# Side-chain swaps in a minibinder against a nucleotidyltransferase family protein

A tryptophan on one of the target's helices marked the binding site, beside a stretch of largely nonpolar strands and loops. The target was a nucleotidyltransferase family protein from an Acidobacteriota bacterium, and the binder was a helical protein of 70 residues. All structures and binding effects described here were computed, not measured.

Target sequence: MSLKSKQTFAVLNQMVADGVIENYAVAGAIGAMFYVEPFSTKDLDVLVTTPEDRIIIESPGWGYLKALGYTKIENEGIVVEGWPVQFLPATTALEREAYATAQVLNVEDVPVRVARPEHLVAIMLQVGRQKDIARITMFLSQDAVEISALEDVISRHGLSEKWSAYKGKTF

Starting binder sequence: NEEEEELEDLKNEQTLNLSWAKQLVKHAIRDKVPEAEQDRALEAAEEFFDEAKREMHEVIDELIEEAREQ

Predicted starting complex, target first:
Amino acid sequence: MSLKSKQTFAVLNQMVADGVIENYAVAGAIGAMFYVEPFSTKDLDVLVTTPEDRIIIESPGWGYLKALGYTKIENEGIVVEGWPVQFLPATTALEREAYATAQVLNVEDVPVRVARPEHLVAIMLQVGRQKDIARITMFLSQDAVEISALEDVISRHGLSEKWSAYKGKTF
Amino acid sequence: NEEEEELEDLKNEQTLNLSWAKQLVKHAIRDKVPEAEQDRALEAAEEFFDEAKREMHEVIDELIEEAREQ
Repeated sequence: MSLKSKQTFAVLNQMVADGVIENYAVAGAIGAMFYVEPFSTKDLDVLVTTPEDRIIIESPGWGYLKALGYTKIENEGIVVEGWPVQFLPATTALEREAYATAQVLNVEDVPVRVARPEHLVAIMLQVGRQKDIARITMFLSQDAVEISALEDVISRHGLSEKWSAYKGKTF
Repeated sequence: NEEEEELEDLKNEQTLNLSWAKQLVKHAIRDKVPEAEQDRALEAAEEFFDEAKREMHEVIDELIEEAREQ
């Protein structure tokens, strides 16, 4: 993990402490880098909650982060301490579960809420782009996900056919 | 100037809002559109939001240029 990750996560933690977002879960490629030997990535994907009873069409955090001096946009994210942070709505049952069950991992002395491996892999399987499929293979080949936990998430979220197709092509 | 700064802020804020809205639409597509049709629907959604972003940037960039001329 890069040295600049610590400061970026500290800002996210301050956003939680100040009530700008209720909480968060790091997902996507940066979330995966907590568990597998990574490749380069540019974006920090951060799951945040949305209300279930209405649609919110405004991204959280711009006013707060601008007031802290973070005014640069890169790749549809706000650059915070060197990384473009993209806030993503947790709207599907799988994403809400990934958000709710995120675990705390430390980057040096900074706690970071990170989606669990089984949820990261399940989301990659759901999205199913070629790069997502390659990332699933990295988790499996490095033993970075408990298979029983992964298969439990897969079955509960309707992904069994996609999982069988993935296994048929790689096993 | 202050007008330029306010327009840049608006442009940045709406860029983020379009990205957020795009994700909501893509999630709905993955949830409700039949699997055989999802790839086409996701591609169409991506194109729609990219075009909306380009059009919004063009309008606001023109307003920024006008503000500079004052």

The binder's first helix made most of the contacts. Its Asp9, Asn12, Glu13 and Leu16 surrounded target Trp62, while its Trp20 lay among target residues including Val48, Ile57, Pro60, Phe87 and Pro89. All swaps were made in the binder, and each mutant was compared with the template, the best design up to that point.

## Glutamate 13 to alanine, tryptophan 20 to methionine

This mutant was predicted to bind far more weakly. Ala13 hardly reached target Trp62. Met20 retained only target Ile57 and Pro89 from the tryptophan's many partners and lost its hydrogen bond to the Ile56 backbone. A thin, flexible chain probably could not replace the broad ring, although the two swaps were not separated.

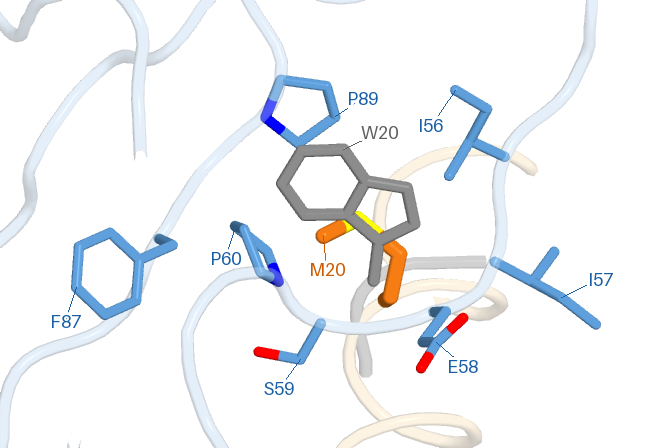
Tryptophan 20 to methionine near target Ile57, Phe87 and Pro89, with the old side chain gray, the new one orange and target residues blue. Dashes in these pictures mark polar contacts in a single prediction; the description keeps to bonds found in a majority of the models.

## Leucine 16 to phenylalanine

Predicted affinity was much lower after this single swap. The ring kept the leucine's partners, target Trp62, Ile73, Gly77 and Ile78, and added Ser59 and Phe87. However, binder Asp9 lost its hydrogen bond and packing with target Trp62. The extra bulk may have shifted the helix, costing more than the added contacts returned.

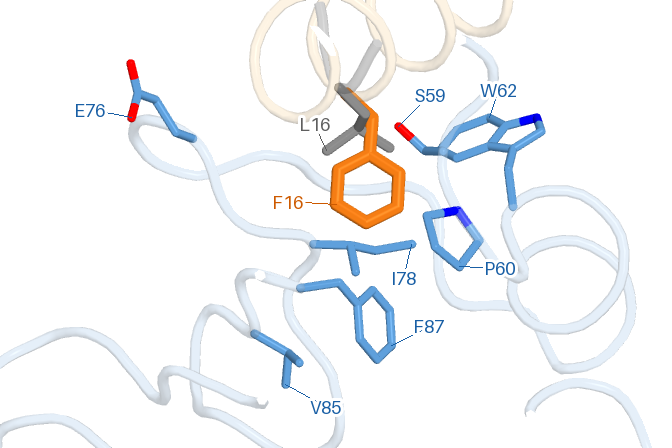
Leucine 16 to phenylalanine among target Ser59, Trp62, Ile78 and Phe87.

## Glutamate 13 to leucine, leucine 16 to glutamate, tryptophan 20 to phenylalanine, leucine 24 to threonine

These swaps gave far lower predicted affinity, and the binder could not be placed reliably. They put a charge into the nonpolar surroundings of position 16 and removed the hydrogen-bond donor at position 20. Either was a plausible liability, but neither was tested alone.

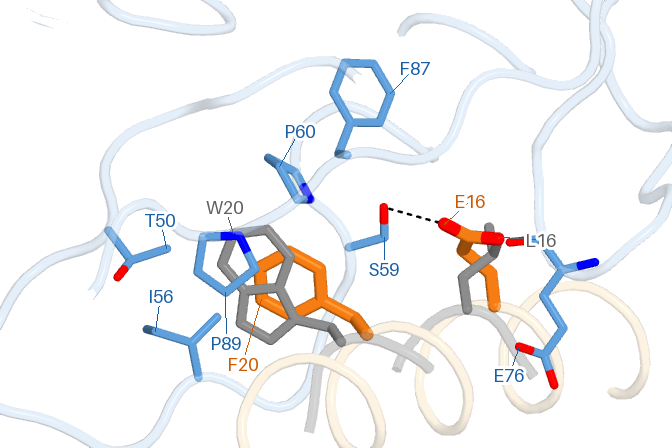
Tryptophan 20 to phenylalanine and leucine 16 to glutamate, with target Ile56, Pro60, Glu76 and Phe87.

## Aspartate 9 to leucine, serine 19 to lysine, glutamine 23 to arginine, glutamate 35 to glutamine

The mutant was predicted to bind much more weakly. Lys19 and Arg23 formed salt bridges with target Glu76 and Glu95, respectively, and Gln35 removed a like-charge pairing with target Glu161. Against that, Leu9 gave up the aspartate's polar bonds to target Trp62 and Lys66, and binder His27 lost its hydrogen bond to target Thr91. The contacts did not single out a cause.

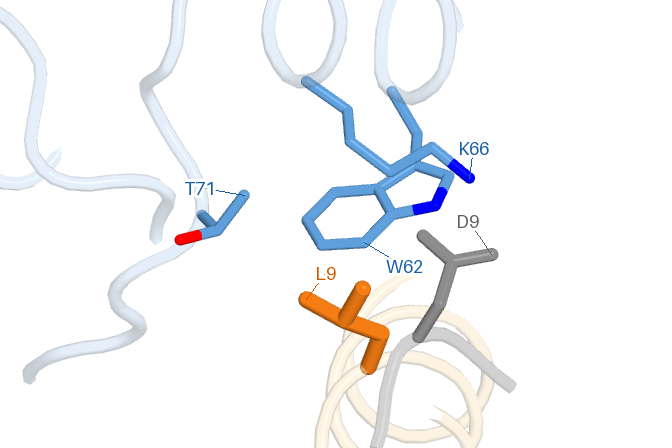
Aspartate 9 to leucine beside target Trp62, Lys66 and Thr71.

## Leucine 16 to lysine, histidine 27 to leucine

Predicted affinity was far lower, with no dependable binding pose. The pair put a charge where leucine had met target Ile73 and Ile78, and a nonpolar group where histidine had hydrogen-bonded to target Thr91. Both may have been chemical mismatches.

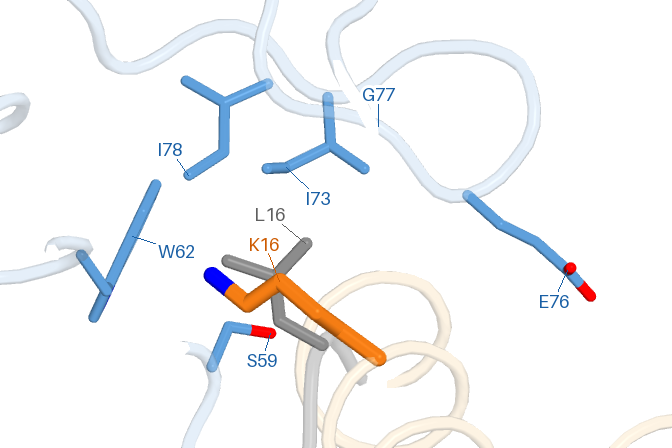
Leucine 16 to lysine near target Trp62, Ile73 and Ile78.

## Aspartate 9 to isoleucine, asparagine 12 to tyrosine, leucine 24 to alanine, glutamate 35 to isoleucine

This combination was predicted to bind far more weakly, and its position on the target was uncertain. Tyrosine might have crowded the space by target Trp62 and Ile73, and alanine offered less surface to target Pro89, but these explanations remained conjecture.

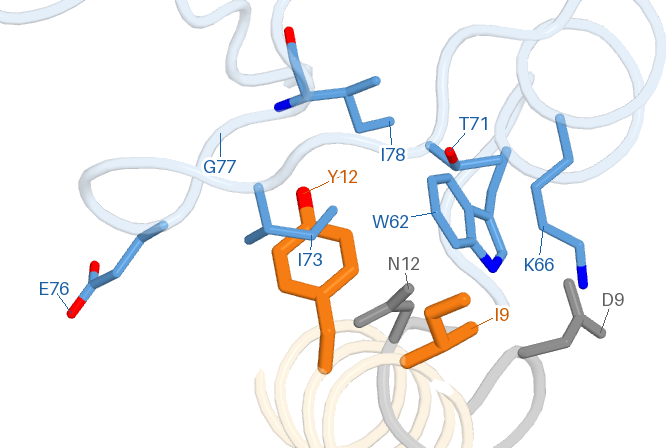
Asparagine 12 to tyrosine and aspartate 9 to isoleucine, with target Trp62, Lys66 and Ile73.

## Asparagine 12 to methionine, asparagine 17 to lysine

Much lower predicted affinity followed, again without a trustworthy pose. Asn12 had rested against target Trp62 and Ile73, and Asn17 had hydrogen-bonded to the target Ser59 backbone. Longer side chains may have fitted these close approaches poorly. The starting design was still the template.

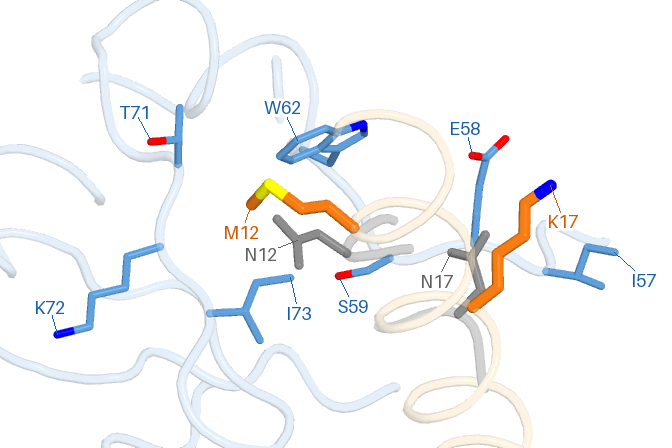
Asparagine 12 to methionine and asparagine 17 to lysine near target Ser59, Trp62 and Ile73.

## Aspartate 9 to isoleucine, serine 19 to lysine

This pair was predicted to bind more tightly and became the template. Ile9 exchanged the aspartate's polar bonds for packing across target Trp62, Lys66 and Thr71. Lys19 lay against target Glu76 and hydrogen-bonded to Gln86, as the serine had. Binder Asn12 also gained a hydrogen bond to the target Thr71 backbone. Each swap had appeared in a mutant with lower predicted affinity, so its value evidently depended on the accompanying changes.

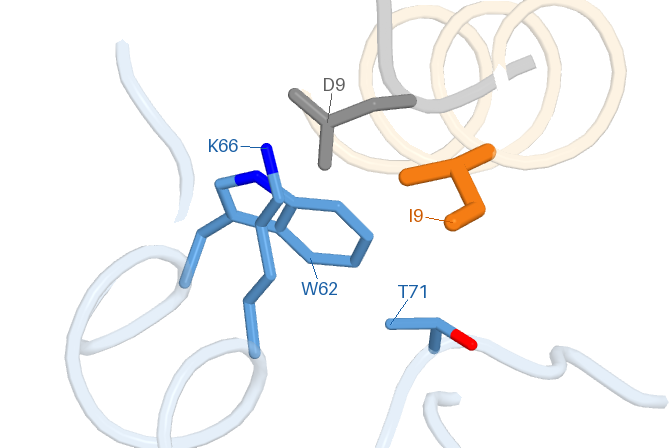
Aspartate 9 to isoleucine beside target Trp62, Lys66 and Thr71.

## Histidine 27 to asparagine

Predicted affinity was higher, and the swap was carried forward. Asn27 preserved the histidine's hydrogen bond to target Thr91 and its packing on Thr92, and added hydrogen bonds to Glu95 and the Pro89 backbone. A compact amide, able both to donate and to accept, apparently suited this polar cluster better than the ring.

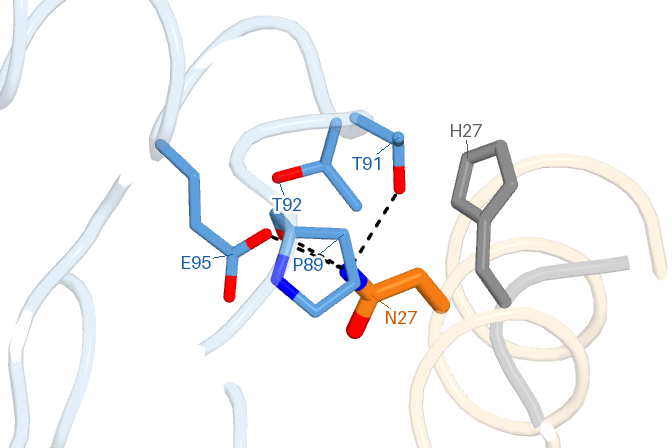
Histidine 27 to asparagine among target Pro89, Thr91, Thr92 and Glu95.

## Glutamate 13 to serine, leucine 16 to isoleucine, glutamine 23 to leucine, leucine 24 to isoleucine

The mutant was predicted to bind far more weakly. Ser13, Leu23 and Ile24 kept their predecessors' partners, but Ile16 touched target Glu76 and Ile78 while losing Trp62. Binder Ile9 lost Trp62 too. Reduced coverage of that ring may have contributed, though the contacts explained the size of the drop poorly.

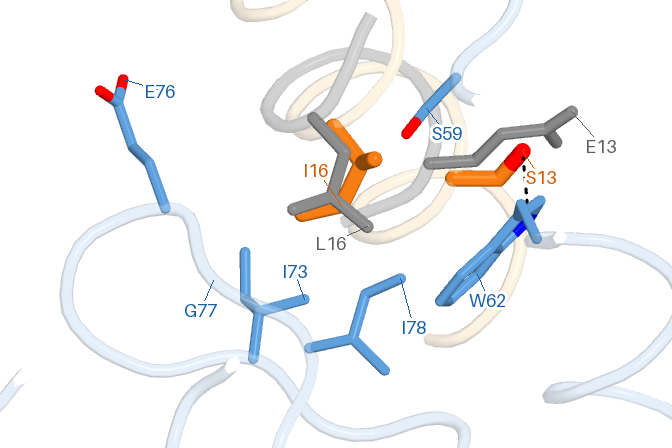
Leucine 16 to isoleucine and glutamate 13 to serine near target Trp62, Ile73 and Ile78.

## Isoleucine 9 to lysine, asparagine 12 to phenylalanine, arginine 30 to lysine, lysine 53 to alanine

Here predicted affinity was much lower. Phe12 packed widely, from target Trp62 to Ile78, but lacked the asparagine's bond to the Thr71 backbone. Lys9 sat against target Lys66, a possible source of repulsion. Lys30 lost contact with target Gln126, and Ala53 forfeited a salt bridge to target Glu76.

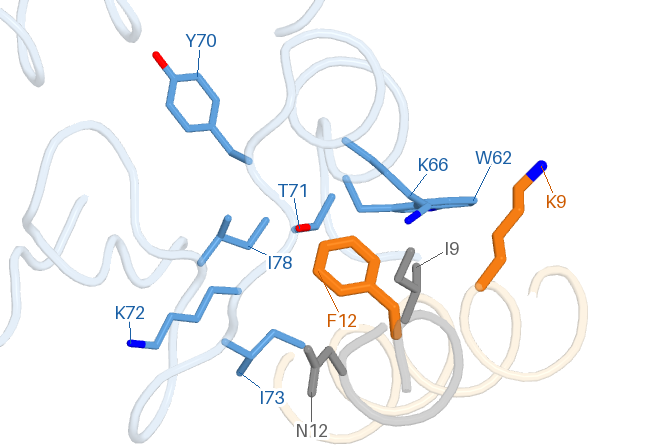
Asparagine 12 to phenylalanine and isoleucine 9 to lysine, with target Trp62, Lys66, Thr71 and Ile73.

## Asparagine 12 to glutamine, lysine 19 to leucine, aspartate 31 to glutamate, lysine 53 to alanine

This mutant was predicted to bind more weakly. Glu31 gained a hydrogen bond to the target Ala93 backbone, but Gln12 lost the one to Thr71, and binder Ile9 lost its packing. Replacing both lysines also removed positive charge beside target Glu76, which may have added to the cost.

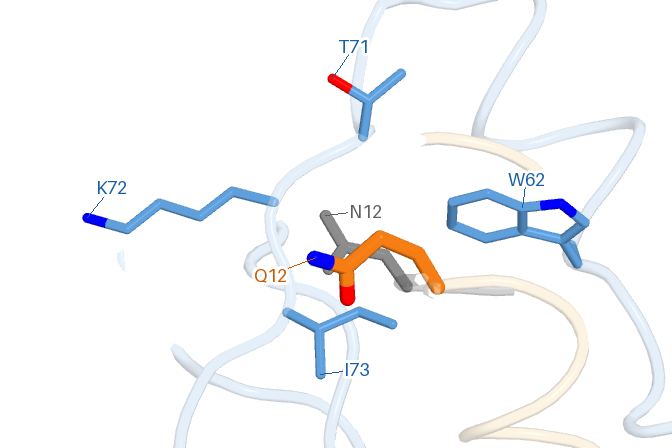
Asparagine 12 to glutamine near target Trp62, Thr71 and Ile73.

## Leucine 24 to tyrosine, arginine 30 to asparagine

The pair had lower predicted affinity. Leucine had touched only target Pro89, whereas Tyr24 also reached Thr50, Ile55, Ile56 and Thr91 and hydrogen-bonded to the Ile56 backbone. Asn30 only grazed target Gln126, and binder Asn27 lost its packing on target Thr92. Those losses, or strain from accommodating the tyrosine, may have outweighed the gains.

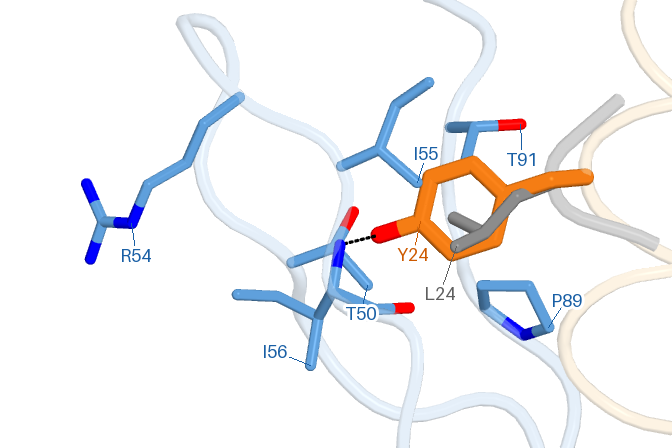
Leucine 24 to tyrosine among target Thr50, Ile55, Ile56 and Pro89.

## Asparagine 17 to aspartate

With this swap alone, the binder was predicted to bind more weakly. Asp17 kept the contact with target Glu58 and the hydrogen bond to the Ser59 backbone, but placed one acid beside another. Binder Ile9 also lost its packing, suggesting a shift of the helix.

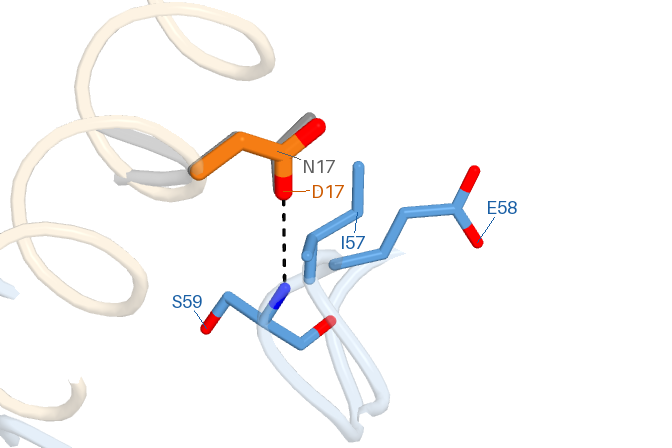
Asparagine 17 to aspartate beside target Ile57, Glu58 and Ser59.

## Isoleucine 9 to aspartate, glutamate 13 to glutamine, arginine 30 to tyrosine, glutamate 35 to valine

Predicted affinity was higher, and this mutant became the template. Asp9 restored the hydrogen bond to target Trp62 and the salt bridge with Lys66. Neutral Gln13 stayed on target Trp62, reached Glu58 and hydrogen-bonded to the Ser59 backbone. Tyr30 covered target Val127 as well as Gln126. On the second helix, Val35 replaced a like-charge pairing with packing on target Glu161 and Lys162, and binder Gln38 gained a hydrogen bond to the latter. Removing acids near target acids plausibly helped, but no swap was isolated.

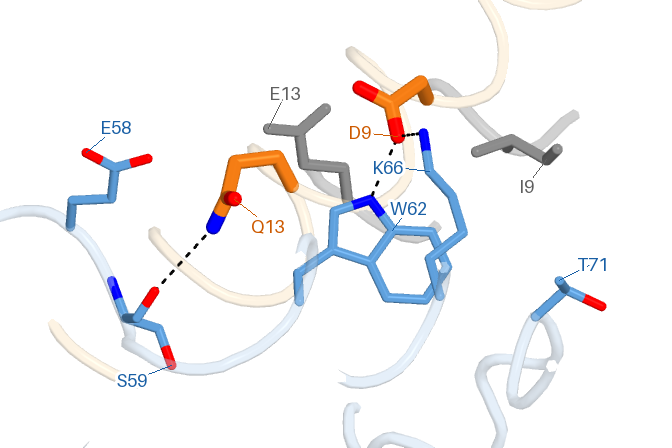
Isoleucine 9 to aspartate and glutamate 13 to glutamine, with target Glu58, Ser59, Trp62 and Lys66.

## Leucine 16 to valine, asparagine 17 to aspartate

Predicted affinity was essentially unchanged, and the template was retained. Val16 kept only target Trp62 among the leucine's partners, and Asp17 again lay near the like-charged target Glu58. Binder Thr15 picked up target Ile73, perhaps compensating, and the earlier removal of binder Glu13 may have made another acid easier to tolerate.

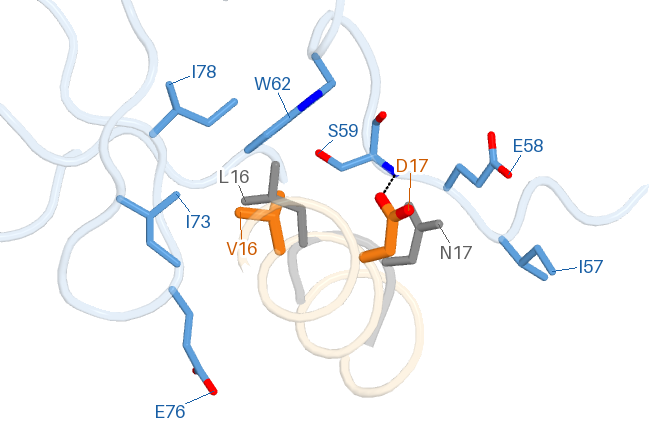
Leucine 16 to valine and asparagine 17 to aspartate near target Glu58, Trp62 and Ile73.

## Aspartate 9 to alanine, leucine 16 to glutamate

This mutant was predicted to bind far more weakly. Ala9 lost both polar bonds, to target Trp62 and Lys66. Glu16 lost target Trp62 and Gly77 and left a carboxylate against Ile73 and Ile78, probably an unfavorable setting for a charge. A new salt bridge between binder Lys19 and target Glu76 did not make up the difference.

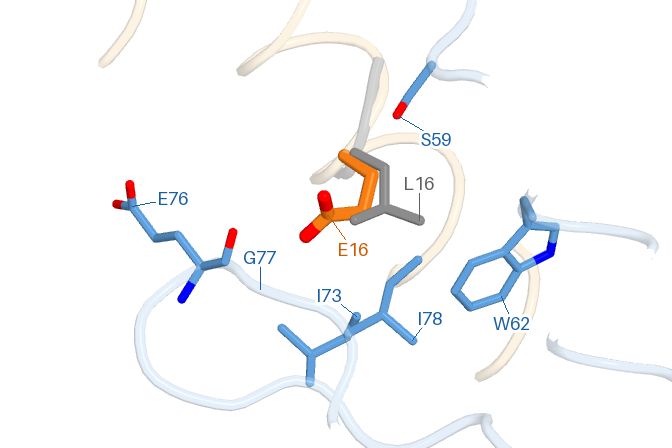
Leucine 16 to glutamate among target Trp62, Ile73, Glu76 and Ile78.

## The resulting design

The best design carried five net swaps: glutamate 13 to glutamine, serine 19 to lysine, histidine 27 to asparagine, arginine 30 to tyrosine and glutamate 35 to valine. Its predicted affinity was far higher than that of the starting binder, and its interface was modelled with confidence.

Final binder sequence: NEEEEELEDLKNQQTLNLKWAKQLVKNAIYDKVPVAEQDRALEAAEEFFDEAKREMHEVIDELIEEAREQ

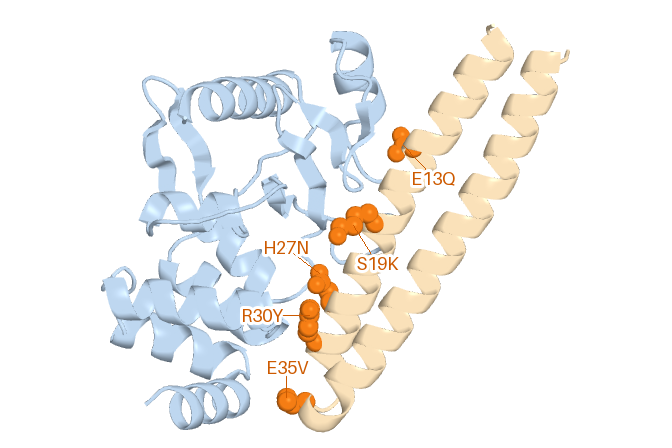
The final complex, with the target pale blue, the binder pale orange and side chains that differ from the start shown as orange spheres.

## What the predictions favored at this site

The predictions favored a nonpolar center on the binder's first helix. Trp20 made the broadest contact, between target Ile57, Pro60, Phe87 and Pro89, although it was never swapped alone. Position 16 suited a modest aliphatic residue against target Trp62: leucine or, in one background, valine.

Around this center, the favored binder had amides at positions 12, 13, 17 and 27, with the clearest evidence for Asn27 by target Thr91 and Glu95. Aspartate or isoleucine served at position 9, depending on context. Lys19 and Lys53 faced target Glu76, Gln23 and Leu24 covered target Pro89, and Tyr30 and Val35 extended the interface to target Val127 and Lys162.

The predictions argued against phenylalanine or a charge at binder position 16, larger residues at 12, smaller ones at 20 and, less firmly, acids facing target Glu58 or Glu161. Added contacts alone did not ensure higher predicted affinity, and often came with losses elsewhere along the helix.